# Reading a minibinder's interface with an ArsR family regulator

The target is an ArsR family transcriptional regulator from Bacteroidota, or possibly one domain of it: MNTKKHLPMCGTQIDRATRMVRAYKHPNRYEIIGRLLRHGKLSSGEIASYLKLEEHYISEQLDILCRNGLVTVEGFGEQRYFAANEARLQVLKKCVAVFNNSASN

The starting binder has 89 residues: NLIKSVLAKIAIIFVYFFPKFKYTKENVKKTVKKNPKEGKKFIEEIFDLFDDEEEKEIAKKILEKIEEDDEILDLLLKFIKKAQKAKKN

The site is mostly helical. It includes the target's nonpolar Ile14, Ala17, Met20, Val21, Val91, Cys95 and Phe99, its charged Asp15, Arg22 and Lys25, and a loop carrying Pro8 and Met9. The binder meets it chiefly with helices 1 and 3 and the adjoining loops.

Nothing here is measured in a lab: all structures and outcomes are computed. Each step makes substitutions in the best binder so far, called the reference, and is compared with it.

## The nonpolar center and its rim

Step 1. Binder Phe17 lies against target Ala17, Met20, Val21, Val91 and Cys95. Binder Phe18 touches target Met9, Ile14 and Ala17, while binder Phe42 meets the last two and Phe47 meets target Phe99. What follows from F17W, F18Y, F42K and F47M?

Prediction: Computed binding goes down sharply, and the model cannot place the binder reliably. Larger rings and a new charge may disrupt the nonpolar packing, but no single substitution can be blamed.

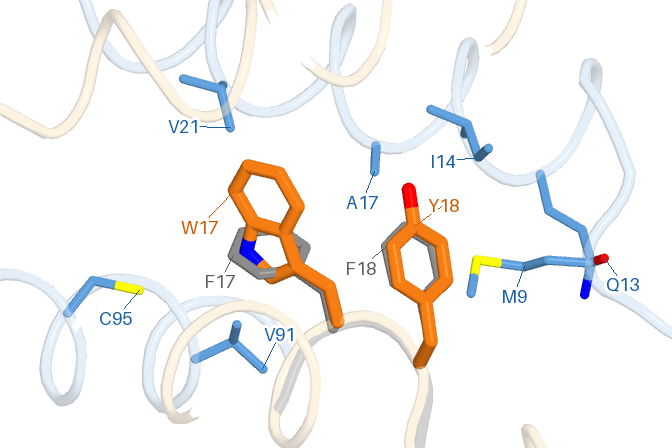
F17W and F18Y are overlaid on the reference pose near target Met9, Ala17 and Cys95, with old side chains gray, new ones orange and target residues blue. Only one of the repeated predictions is pictured each time, with dashes for its possible hydrogen bonds; only those that persist from model to model count as bonds in the text.

Step 2. Binder Glu38 touches target Ile14, and binder Phe50 covers target Cys95, Val96 and Phe99. How do E38K and F50Y fare alongside F17L, in the center?

Prediction: Computed binding barely moves, so the reference stays. Binder Leu17 keeps only target Cys95, but binder Lys38 forms a salt bridge with target Asp15, and binder Tyr50 hydrogen-bonds to the Cys95 backbone. Gains and losses may cancel.

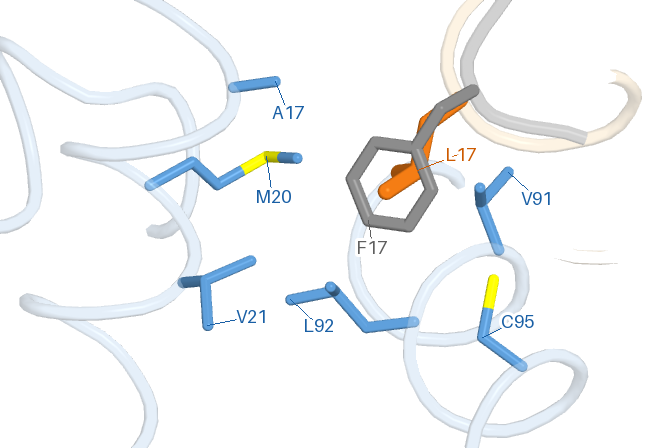
F17L is shown among target Ala17, Met20, Val21 and Cys95.

Step 3. What does F18I alone do, replacing the ring against target Met9, Ile14 and Ala17?

Prediction: The variant is much less likely to bind, by the model, and has no dependable pose. Isoleucine is also nonpolar, so the ring's size and flat shape probably matter.

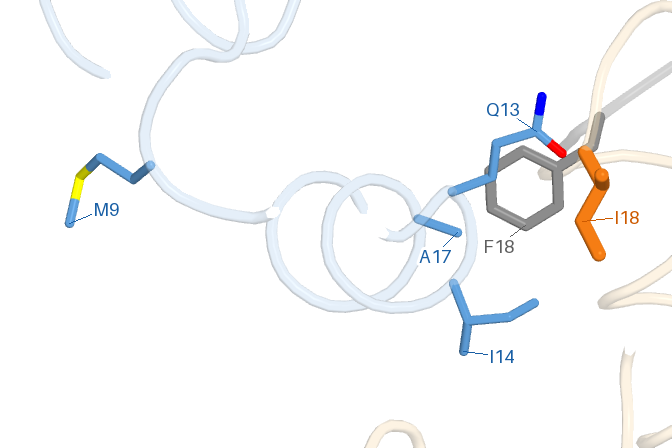
F18I is shown beside target Met9, Gln13, Ile14 and Ala17.

Step 4. What about F17E, where the binder's ring contacts target Met20, Val21 and their neighbors?

Prediction: It is computed to be highly unfavorable, leaving the pose uncertain. Burying a carboxylate among nonpolar groups is probably too costly.

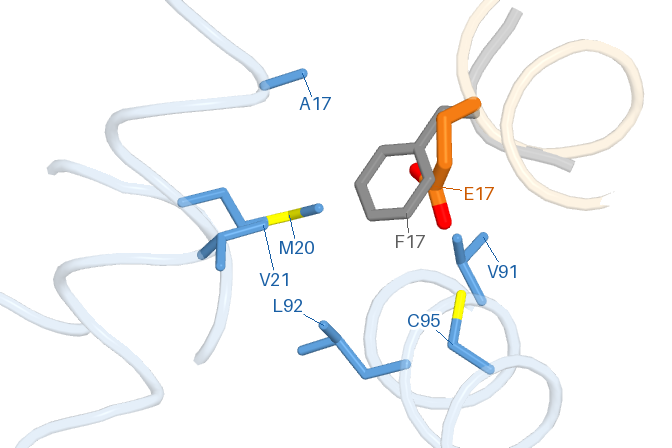
F17E is overlaid on the reference pose among target Met20, Val21, Val91 and Cys95.

Step 5. Binder Glu45 rests on target Thr18 and Val21 and forms salt bridges with target Arg22 and Lys25. Binder Tyr16 touches target Lys94, and binder Phe47 touches target Phe99. What comes of Y16R, E45G and F47M?

Prediction: They are expected to reduce affinity greatly, and no reliable complex emerges. Glycine cannot make the salt bridges and may loosen helix 3, though the other substitutions could contribute.

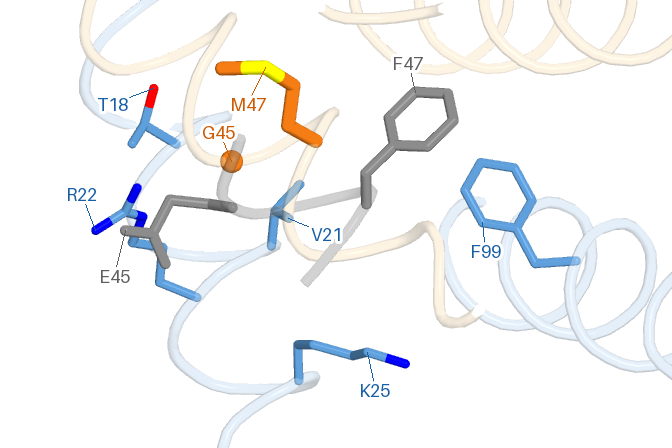
E45G and F47M are shown with target Arg22, Lys25 and Phe99.

Step 6. Binder Asn35 touches target Ile14 and hydrogen-bonds to the backbone of target Gly11. How does N35H do with F17M and F18M, which replace the adjacent central rings?

Prediction: The set is predicted to impair binding severely, with no settled pose. Two flexible chains may fill the surface poorly, but their effect cannot be separated from the histidine's.

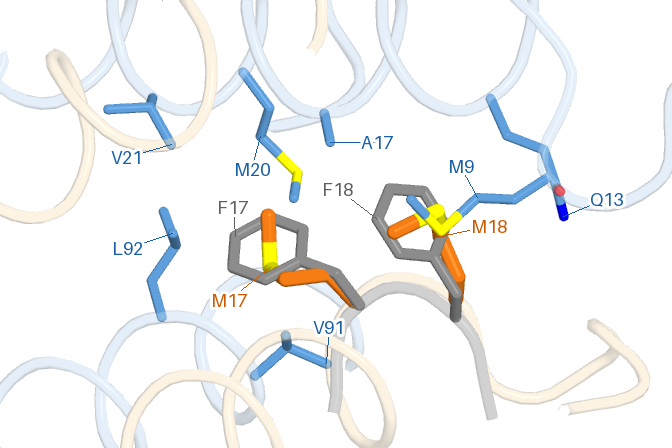
F17M and F18M are shown near target Met9, Ala17, Met20 and Val91.

## The loop after helix 3

Step 7. Binder Asp51 has no lasting contact with the target. What does D51G do?

Prediction: Computed binding goes up, and this variant becomes the reference. Binder Gly51 only grazes target Phe99, but neighboring binder Phe50 now reaches target Leu92. Glycine's backbone freedom may help the loop settle.

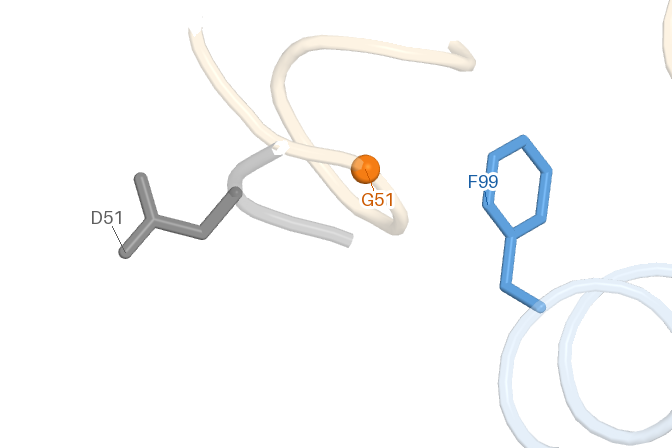
D51G is shown near target Phe99.

## Helix 1 and its surroundings

Step 8. Binder Phe17 still sits among target Ala17, Met20, Val21, Val91 and Cys95. What happens with F17M alone?

Prediction: The substitution is computed to be strongly unfavorable. Binder Met17 retains target Ala17, Met20 and Cys95 but neither valine. Binder Phe50 loses target Leu92, although binder Glu45 gains target Thr18. In this setting, the slimmer chain seems to underfill the patch.

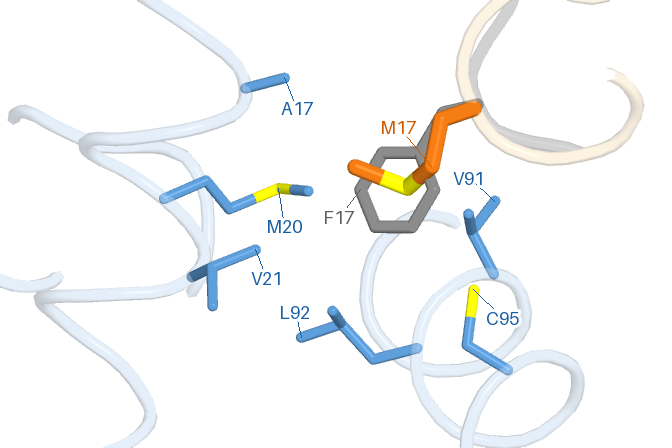
F17M is shown with target Ala17, Met20, Val21, Val91 and Cys95.

Step 9. Binder Tyr16 contacts target Lys94, binder Phe18 spans target Met9, Gln13, Ile14 and Ala17, and binder Glu38 touches Ile14. What is the effect of Y16H, F18Q and E38P?

Prediction: By the model, the variant is far less likely to bind, and its position is unresolved. Losing the Phe18 ring could suffice, and proline may also distort helix 3.

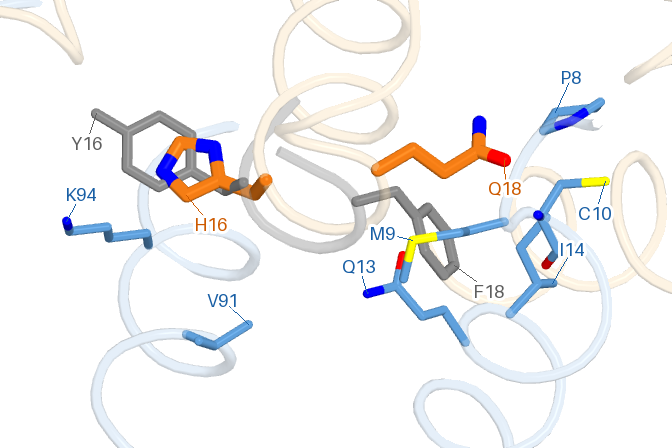
F18Q and Y16H are shown near target Met9, Ile14 and Lys94.

Step 10. Binder Ile12 contacts target Val98, binder Thr31 target Met9, and binder Ile46 target Val21 and Phe99. How do I12M, T31A and I46R fare?

Prediction: A large drop in affinity is expected, with no trustworthy pose. Arginine's charge in a nonpolar spot is a plausible cause, though it is not tested alone.

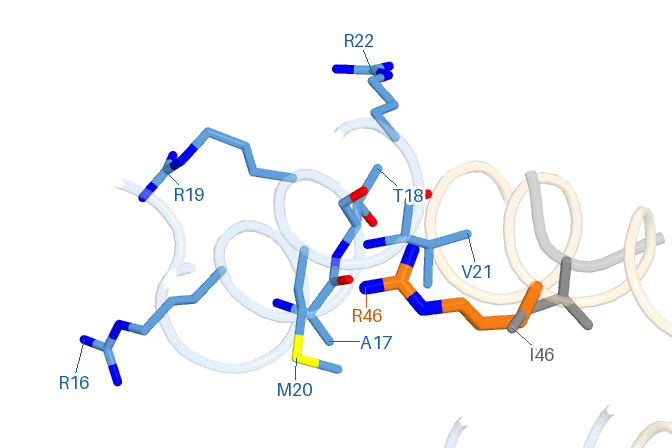
I46R is overlaid on the reference pose near target Ala17, Val21 and Arg22.

Step 11. Binder Tyr23 just brushes target Met9. What does removing its hydroxyl with Y23F do?

Prediction: Computed binding is essentially unchanged, and the substitution is not kept. Binder Phe23 makes no persistent target contact, suggesting the hydroxyl adds little.

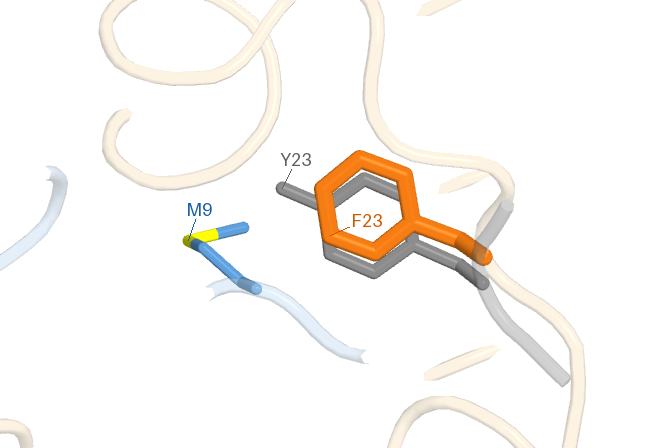
Y23F is shown near target Met9.

## Helix 3 and the loops

Step 12. Binder Phe50 covers target Tyr24, Leu92, Cys95, Val96 and Phe99, the last also touched by binder Phe47. Binder Gly39 skims target Ile14, and binder Lys22 has no stable partner. What follows from K22P, G39A, F47W and F50K?

Prediction: Together they are predicted to improve binding, and all four enter the reference. Binder Lys50 lies along target Val96 and Phe99 and hydrogen-bonds to target Asn100, while binder Trp47 keeps Phe99. Binder Ile13 shifts from target Phe99 to Cys95, and binder Phe17 gains target Leu92. Lysine's long stem and polar tip may suit this edge, and Pro22 and Ala39 may steady the binder, but the credit cannot be divided.

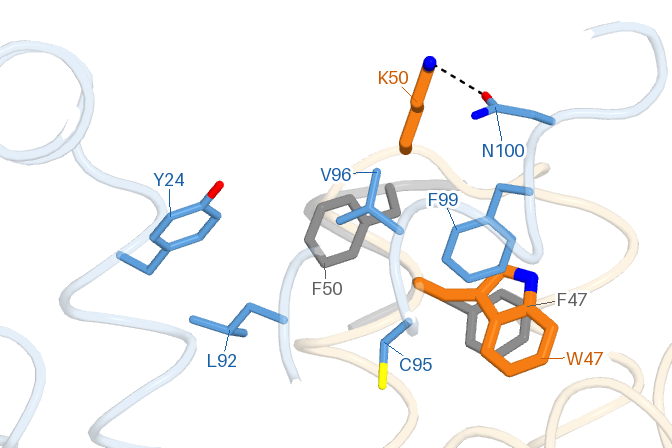
F50K and F47W are shown with target Val96, Phe99 and Asn100.

Step 13. Binder Ile13 touches target Cys95, binder Lys30 target Pro8, and binder Ile46 target Val21 and Phe99. Binder Phe18 remains against target Met9, Ile14 and Ala17. What do I13V, F18Q, K30Y and I46Q do?

Prediction: Computed binding falls steeply, without a convincing pose. Two nonpolar contacts turn polar at once, a likely but unproven explanation.

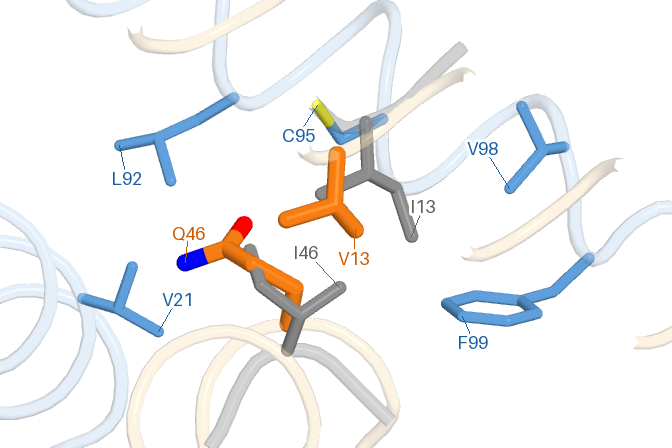
I46Q and I13V are overlaid on the reference pose near target Val21, Cys95 and Phe99.

Step 14. Binder Glu38 still rests on target Ile14. What does E38K do by itself?

Prediction: The variant is about as likely to bind, by the model, so the reference stands. Binder Lys38 reaches target Gly11 and Ile14 and forms a salt bridge with target Asp15, while binder Phe42 loses Ile14. An exposed ion pair may gain little over contact with water.

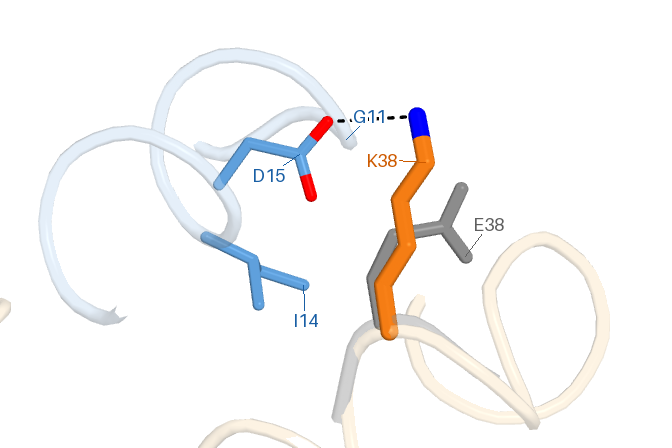
E38K is shown with target Gly11, Ile14 and Asp15.

Step 15. How does F18S fare, in place of the ring on target Met9, Ile14 and Ala17?

Prediction: It is expected to reduce affinity markedly. Binder Ser18 touches only target Met9, and binder Phe42 loses target Ile14. Serine is probably too small and polar to cover this surface.

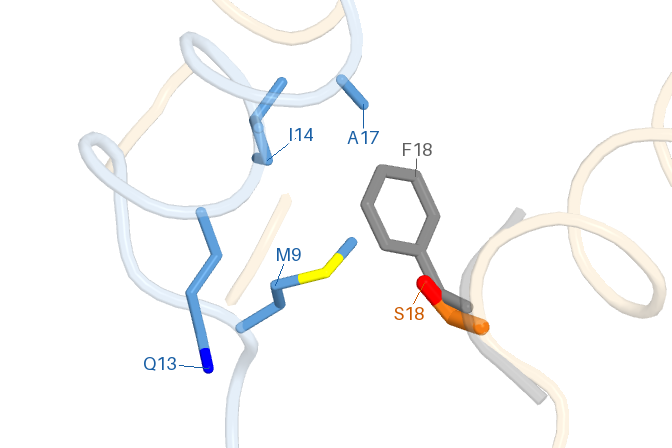
F18S is shown beside target Met9, Ile14 and Ala17.

Step 16. Binder Lys41 sits near the like-charged target Arg22, and binder Glu38 touches target Ile14. Binder Phe17 contacts target Ala17, Met20, Val21, Val91, Leu92 and Cys95. What comes of F17M, E38K and K41D?

Prediction: The combination is computed to be favorable and becomes the reference. Binder Asp41 lightly touches target Thr18 and Arg22, and binder Lys38 pairs with target Asp15. Binder Met17 holds target Ala17, Met20 and Val91, binder Ile13 gains target Val98, and binder Phe42 loses target Ile14. Relieving repulsion near Arg22 may help, but K41D is never isolated. The contacts do not explain why methionine is tolerated here and not in step 8's earlier background.

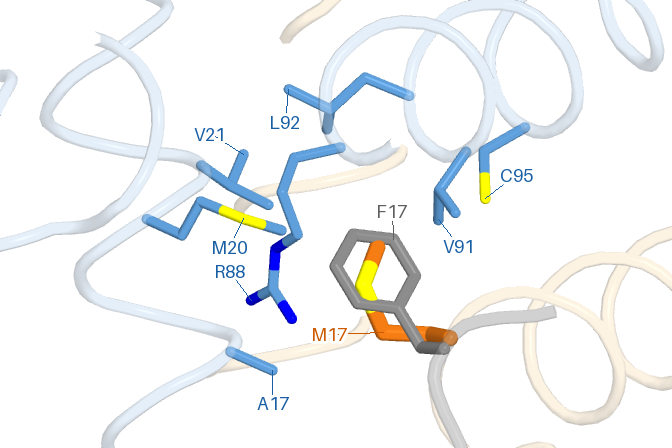
F17M is shown among target Ala17, Met20, Val91 and Cys95.

## The whole interface

The best design overall is that of step 16: NLIKSVLAKIAIIFVYMFPKFPYTKENVKKTVKKNPKKAKDFIEEIWDLKGDEEEKEIAKKILEKIEEDDEILDLLLKFIKKAQKAKKN

It carries F17M, K22P, E38K, G39A, K41D, F47W, F50K and D51G. By the model, it is far more likely to bind than the start, and its interface is confidently predicted.

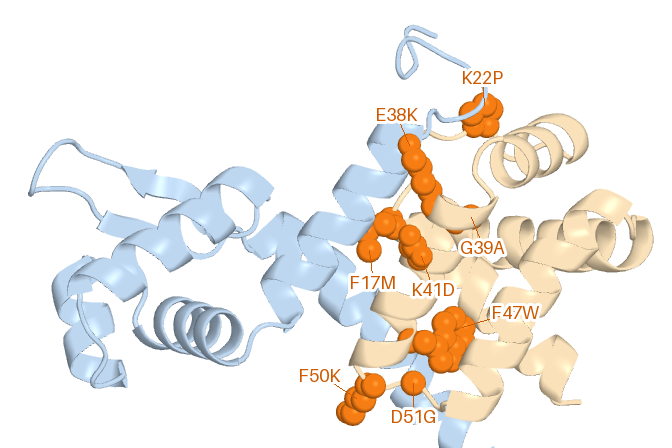
The final complex shows the target in pale blue, the binder in pale orange and side chains that differ from the start as orange spheres.

The predictions favor a nonpolar center. Binder position 18 wants phenylalanine against target Met9, Ile14 and Ala17, with even isoleucine a poor replacement. Binder position 17 needs a nonpolar chain near target Met20 and Val91, and methionine's suitability depends on the rest of the design. The best design also keeps binder Ile46 on target Val21 and Phe99 and an aromatic ring at 47, though neither position is tested alone.

At the rim, the predictions favor glycine at binder position 51. On evidence from combined substitutions, they also favor binder Glu45 facing target Arg22 and Lys25, Asp41 near target Arg22, and Lys50 reaching target Asn100. Binder Lys38 complements target Asp15 but brings no computed gain by itself. The predictions argue against losing the ring at 18, burying charge at 17 and, less certainly, putting a polar or charged side chain at 46.